The target is ADP-ribosylation factor-like protein 2-binding protein from Polyphaga.

Target sequence: MCKNQSVINCDIVIGYIEEIIMDTTFVEILTSFMEKYWKHFDSDEENKLIYSDIFYSYQETIEKYIEKKLMEKIDNFSMKNFEEELIERRTELDGEIFEILATFSDFLEFKEMFLDYKRMKEGSSIDFSEDLLVKKCAPDTVQ

Starting minibinder: QSPRVQRFEKFLKSLYQAYKSGSSSAPVAIFFAARFFKRFLRRADPEEKEEIRKLFLSFLRALLR

Here is the predicted structure of the unmutated complex.
């Protein structure tokens, strides 16, 4: 049943990935990695050798989990074919889901997430007060 | 409700479920929620931003009860 290998719409796969990354098990995997490694990250150090090792382990773990879940939903799913299609279509596949996925493919996003986690563990509160401020539109939120 | 707001709400519900099941703690749930919140706000129009803020505040109240 492989005669229509590109029939699976990339959008359908992305929809499944959205469900996968919202899953409790996925959150547990992320938390485990951050709990295990957050102490190794320093804002003053740009490219410690250990960062690459942790990043590749993180990336491999996440990719294998996503692939496993996709194979449960899609017969004969090929992660390689999907990744190639994503590269080809990346200008039209923009959105929040790809920013969330960036920690698995972009080292700087990965490092930034661990540094944020470290700040939280060391007692710094996560600062979102300015993001909650509504300066011009605050008086009228009724629509 | 816009698709952007619906996706954000879905993420928050999943984080809340992880917290309720004992798989995640409140600080961890807030950590992920705050990261999603900032990313969704960056792309949101003004009406979506208001909805996203309301959802995030409701989520925080539920966790801090």

Every structure and outcome here reflects a computed view of the interface, not a laboratory measurement.

## Round 1

What does E to Q at position 50, in the binder's third helix, do? It scores level with the starting design, which remains the running best. Neither side chain keeps contact with the target, so this charge seems to matter little. Elsewhere, binder R7 gains a salt bridge to target E18.

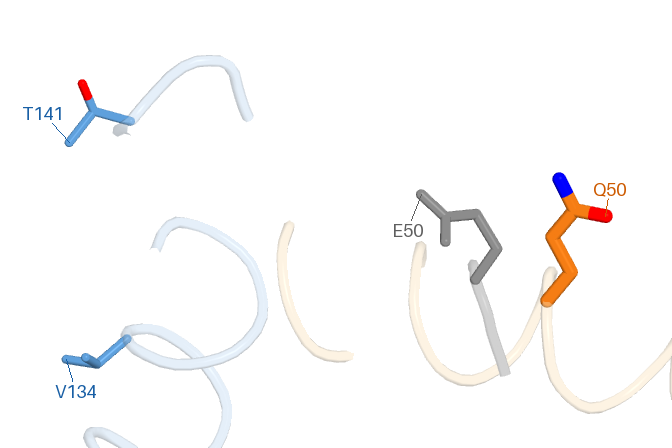
E to Q at position 50 with target V134 and T141; close-ups show the old side chain gray, the new orange and target residues blue. Throughout, dashed lines are the polar contacts of just the one model drawn; the text follows the consensus of the predictions, so the two can differ.

## Round 2

How does F to D at position 11, in the first helix, fare? It is predicted to weaken binding and is dropped. Binder F11 rests against target M22, whereas the mutant cannot be placed reliably. A small, charged carboxylate is probably a poor partner for methionine.

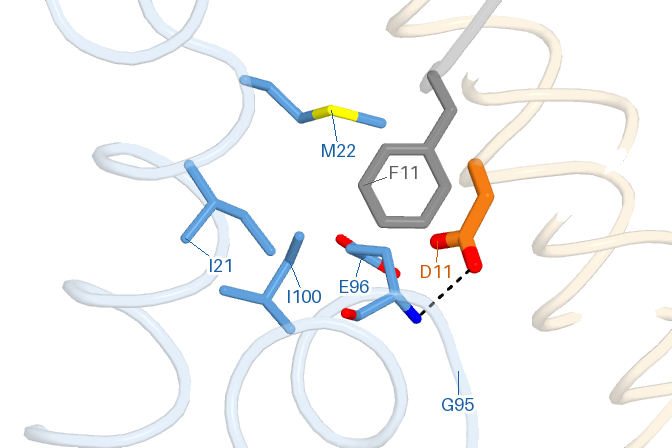
F to D at position 11, with target I21, M22 and E96.

## Round 3

What if R to M at position 4, in the first helix, accompanies F to K at position 36, in the second? Predicted binding is essentially unchanged, and neither is kept. Position 4 loses its salt bridge to target E96, while position 36 leaves target I100 and only grazes I21. Binder K38 gains a salt bridge to target D131, which may compensate.

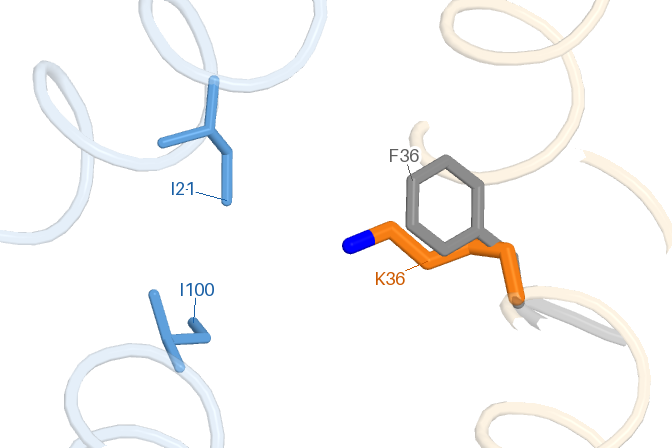
F to K at position 36, with target I21 and I100.

## Round 4

What about F to H at position 11? This mutation is expected to enhance affinity and enters the running best. Histidine retains the contact with target M22, adds packing against I21 and E18, and hydrogen-bonds to E18. A ring with polar nitrogens plausibly serves both hydrophobic and acidic neighbors, as neither phenylalanine nor aspartate can.

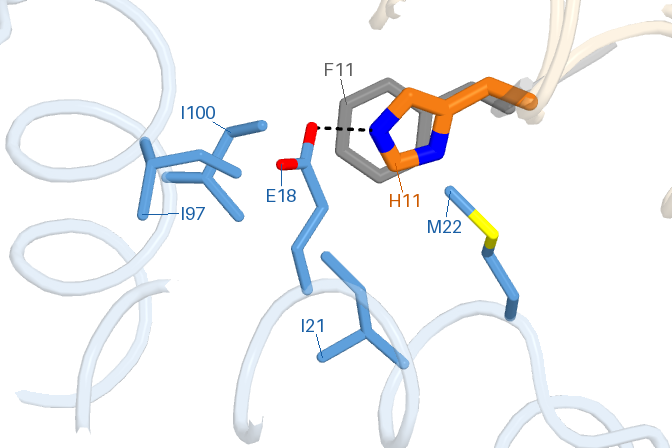
F to H at position 11, with target E18, I21 and M22.

## Round 5

How does the second helix take R to I at position 35? The calculation strongly disfavors it, so arginine stays. Binder R35 lies against target M113 and pairs with D116; with isoleucine, no dependable binding mode emerges. A purely hydrophobic group may be unsuitable beside that acid.

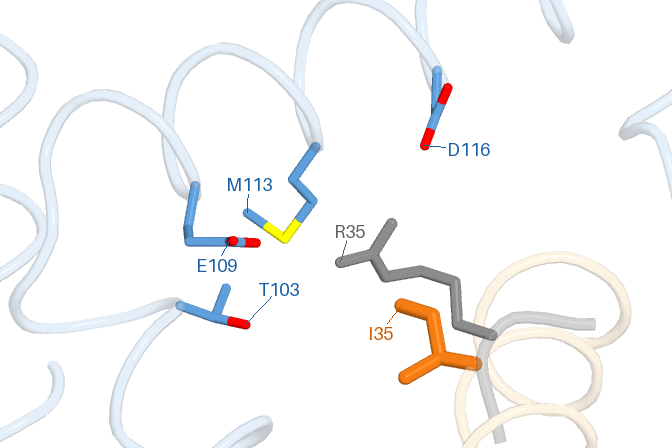
R to I at position 35, with target M113 and D116.

## Round 6

What follows from F to L at position 31, a helical turn away? It scores below the running best and is discarded. Binder F31 spans target M34, M113, D116, Y117 and M120. Leucine misses M113 and M120, suggesting that this patch needs the broader ring. Binder R35 also loses its salt bridge to target D116.

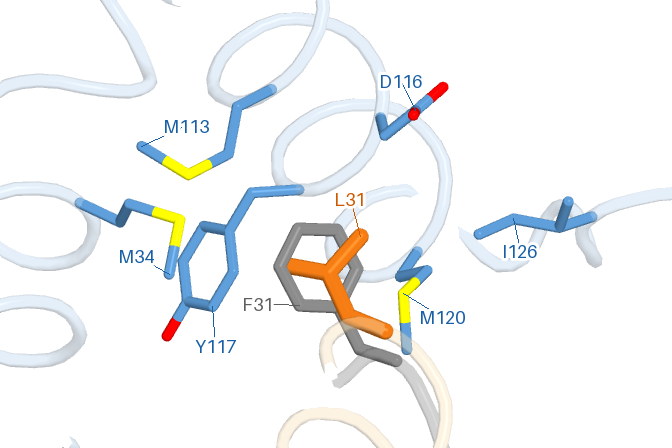
F to L at position 31, with target M34, M113, Y117 and M120.

## Round 7

What does S in place of F do in the second helix, in the mutation F to S at position 40? It is computed to be unfavorable and is not kept. Serine swaps packing against target E96 for a hydrogen bond, which apparently cannot replace the ring's surface. Binder H11 also loses its hydrogen bond to target E18.

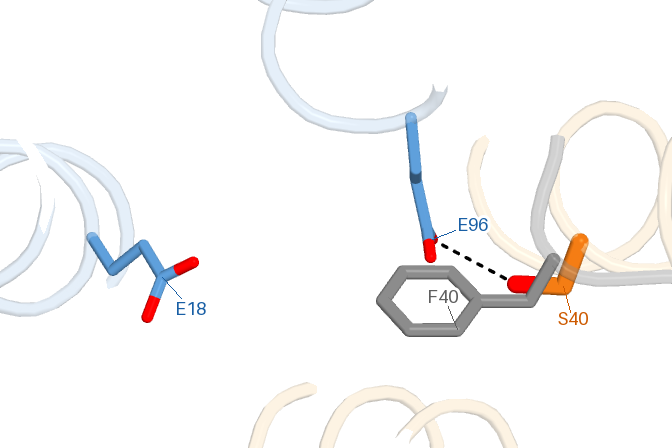
F to S at position 40, with target E18 and E96.

## Round 8

And F to Y at position 40? It is expected to reduce affinity, so phenylalanine remains. Tyrosine keeps target E96 and reaches I100, so its own contacts do not explain the result. As with serine, the hydrogen bond from binder H11 to target E18 disappears, a possible shared cause.

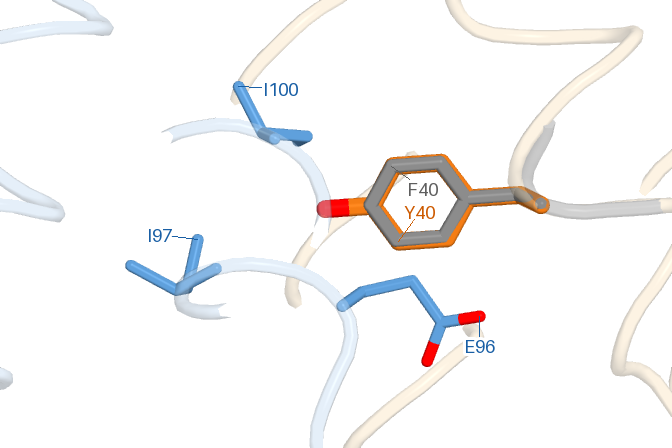
F to Y at position 40, with the old binder overlaid on the new pose beside target E96, I97 and I100.

## Round 9

What happens with R to D at position 35? It is predicted to weaken binding and is set aside. Aspartate gives up arginine's contacts with target M113 and D116, and D116 may repel it. Binder H11 also disengages from target E18.

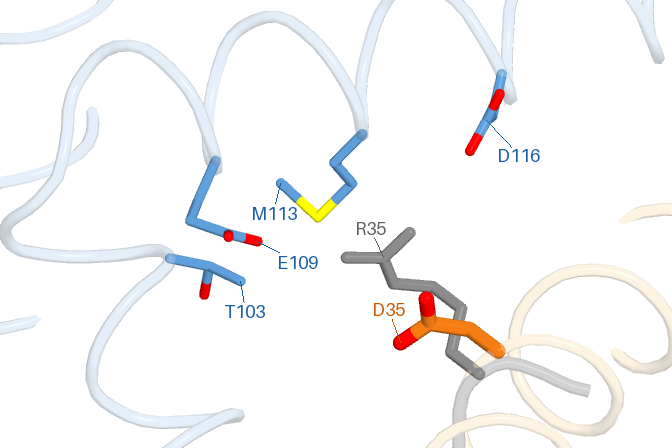
R to D at position 35, with target E109, M113 and D116.

## Round 10

How does R to M at position 35 compare? It scores far below the running best, which stands. Arginine's contacts with target M113 and D116 give way to an uncertain placement. Methionine is long and flexible but nonpolar, so reach alone seems insufficient.

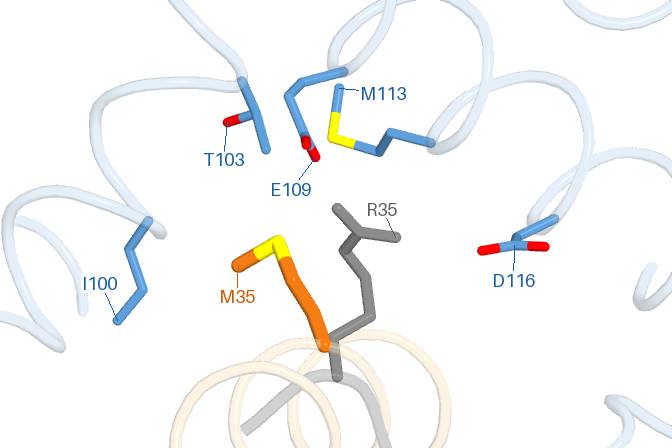
R to M at position 35, with target T103, M113 and D116.

## Round 11

What comes of R to I at position 39, a turn farther along? It is predicted to strengthen binding greatly and joins the running best. Arginine touches target I100 and forms a salt bridge with E109. Isoleucine forfeits the bridge but nestles against target E96, E99 and I100. Glutamates have nonpolar stems, and covering these alongside I100 may be worth more than the charge pair.

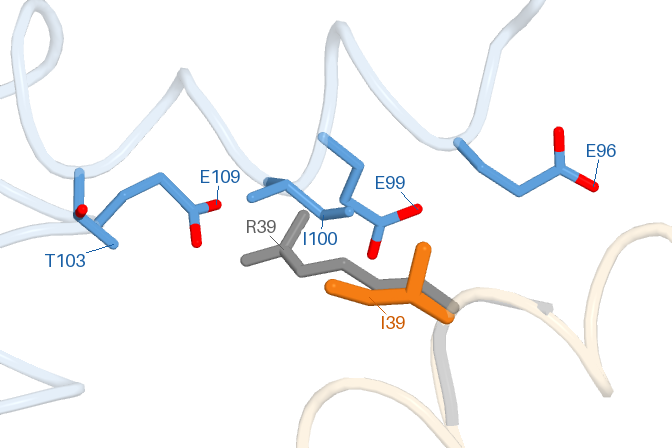
R to I at position 39, with target E96, E99, I100 and E109.

## Round 12

What is the effect of F to A at position 32, in the second helix? It is computed to be highly unfavorable and is dropped. Binder F32 covers target L30 and M34, while the alanine variant has no trustworthy pose. A methyl group probably leaves too much of this hydrophobic surface bare.

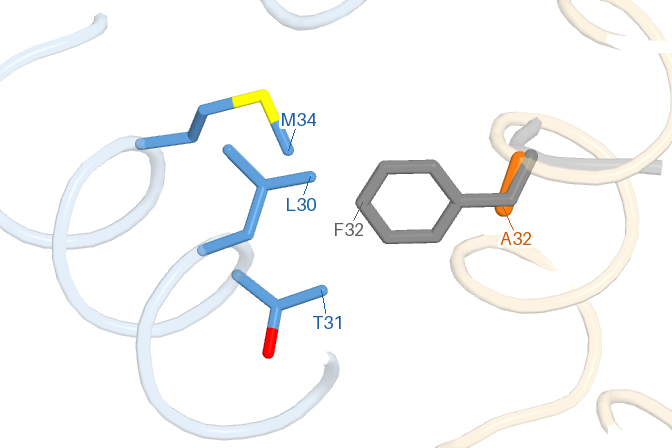
F to A at position 32, with target L30, T31 and M34.

## Round 13

What if F to L at position 32 comes with F to L at position 36? The pair is favored by the calculation, and both carry forward. Binder L32 keeps target L30 but releases M34, and binder L36 still meets target I100. Binder S25 and V28 gain contacts with target E35. Smaller hydrophobic groups may let the helix settle differently, though neither mutation can be credited alone.

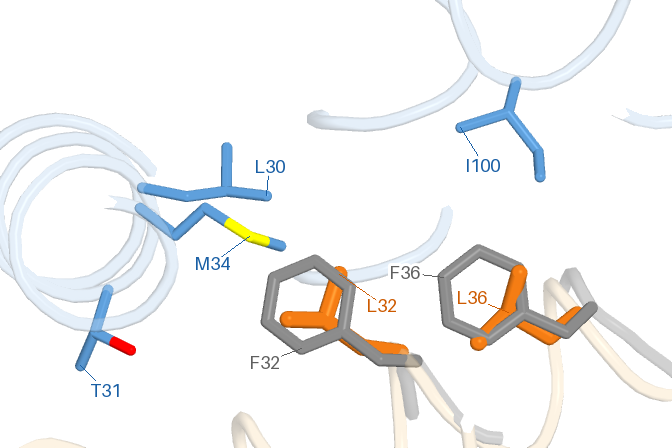
F to L at positions 32 and 36, with target L30, M34 and I100.

## Round 14

Where does R to H at position 35 land? It scores about even with the running best and is not adopted. By now, binder R35 touches target M113 without bridging to D116; histidine just brushes target T103 and M113. Polar, nonacidic side chains may be what this site tolerates, although the other substitutions are tested in an earlier design.

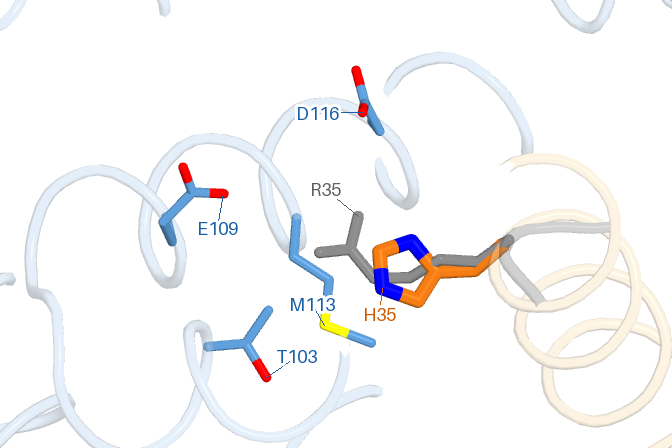
R to H at position 35, with target T103 and M113.

## Round 15

How does the first helix respond to R to A at position 7 plus L to H at position 15? Together they are expected to reduce affinity sharply, and both are discarded. Alanine loses arginine's salt bridges to target E18 and E96, and binder H11 lets go of target E18. Position 15 still contacts the hydrophobic target V27, but with a more polar group. Either mutation could contribute.

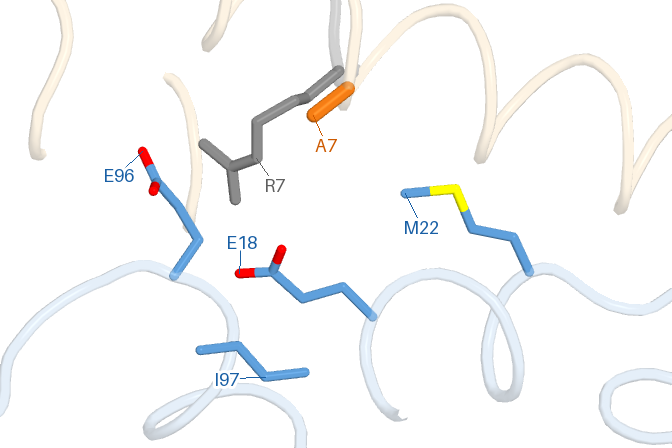
R to A at position 7, with target E18, M22 and E96.

## Round 16

What does S to Q at position 23, in the loop after the first helix, bring? It is computed to be roughly neutral, so serine stays. Serine touches target E28, while glutamine packs against and hydrogen-bonds to both T24 and E28. These bonds may merely replace bonds to water.

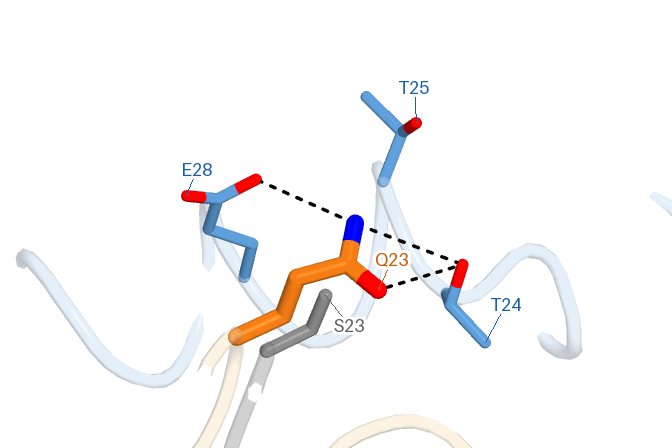
S to Q at position 23, with target T24 and E28.

## Round 17

What about R to E at position 7 with V to T at position 28, in the second helix? The pair scores far below the running best and is not kept. Binder E7 loses the salt bridges to target E18 and E96 and puts a like charge near E18. Binder T28 gains a hydrogen bond to target Y117 but loses M34 and E35. Repulsion is a plausible cause, though the two effects cannot be separated.

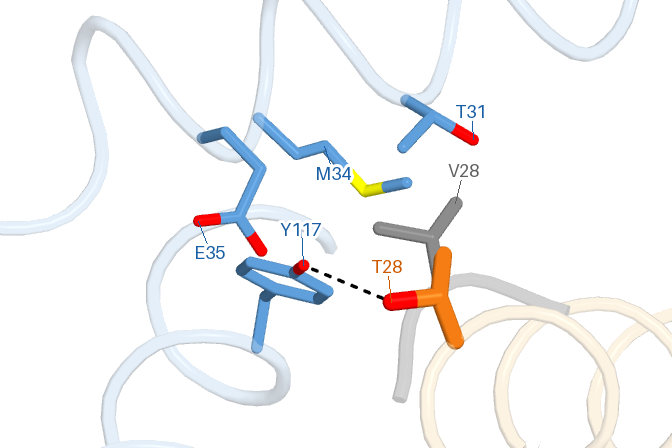
V to T at position 28, with target T31, M34, E35 and Y117.

## What the predictions favor

The best design comes from round 13 and scores far above the start. It carries F to H at position 11, F to L at positions 32 and 36, and R to I at position 39.

Final sequence: QSPRVQRFEKHLKSLYQAYKSGSSSAPVAIFLAARLFKIFLRRADPEEKEEIRKLFLSFLRALLR

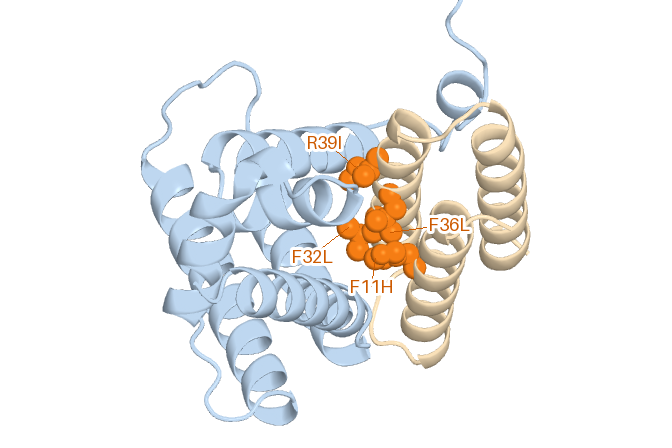
The final complex, with the target pale blue, the binder pale orange and side chains that differ from the start as orange spheres.

The predictions favor a largely hydrophobic face on the binder's second helix. It offers a broad ring at position 31 to target M113, Y117 and M120, and leucines at 32 and 36 to target L30 and I100. Isoleucine at 39 and phenylalanine at 40 cover the surface around target E96.

The first helix is best equipped with a polar ring at position 11 for target E18, I21 and M22. Arginine at 7 probably helps by pairing with target E18 and E96, though it is never changed alone. In the third helix, binder F56 and L57 rest on target L132, but their importance is untested.

The calculation disfavors aspartate at binder positions 11 and 35, isoleucine or methionine at 35, leucine at 31, alanine at 32, and serine or tyrosine at 40. An added hydrogen bond does not by itself promise higher predicted affinity, especially when it costs existing packing.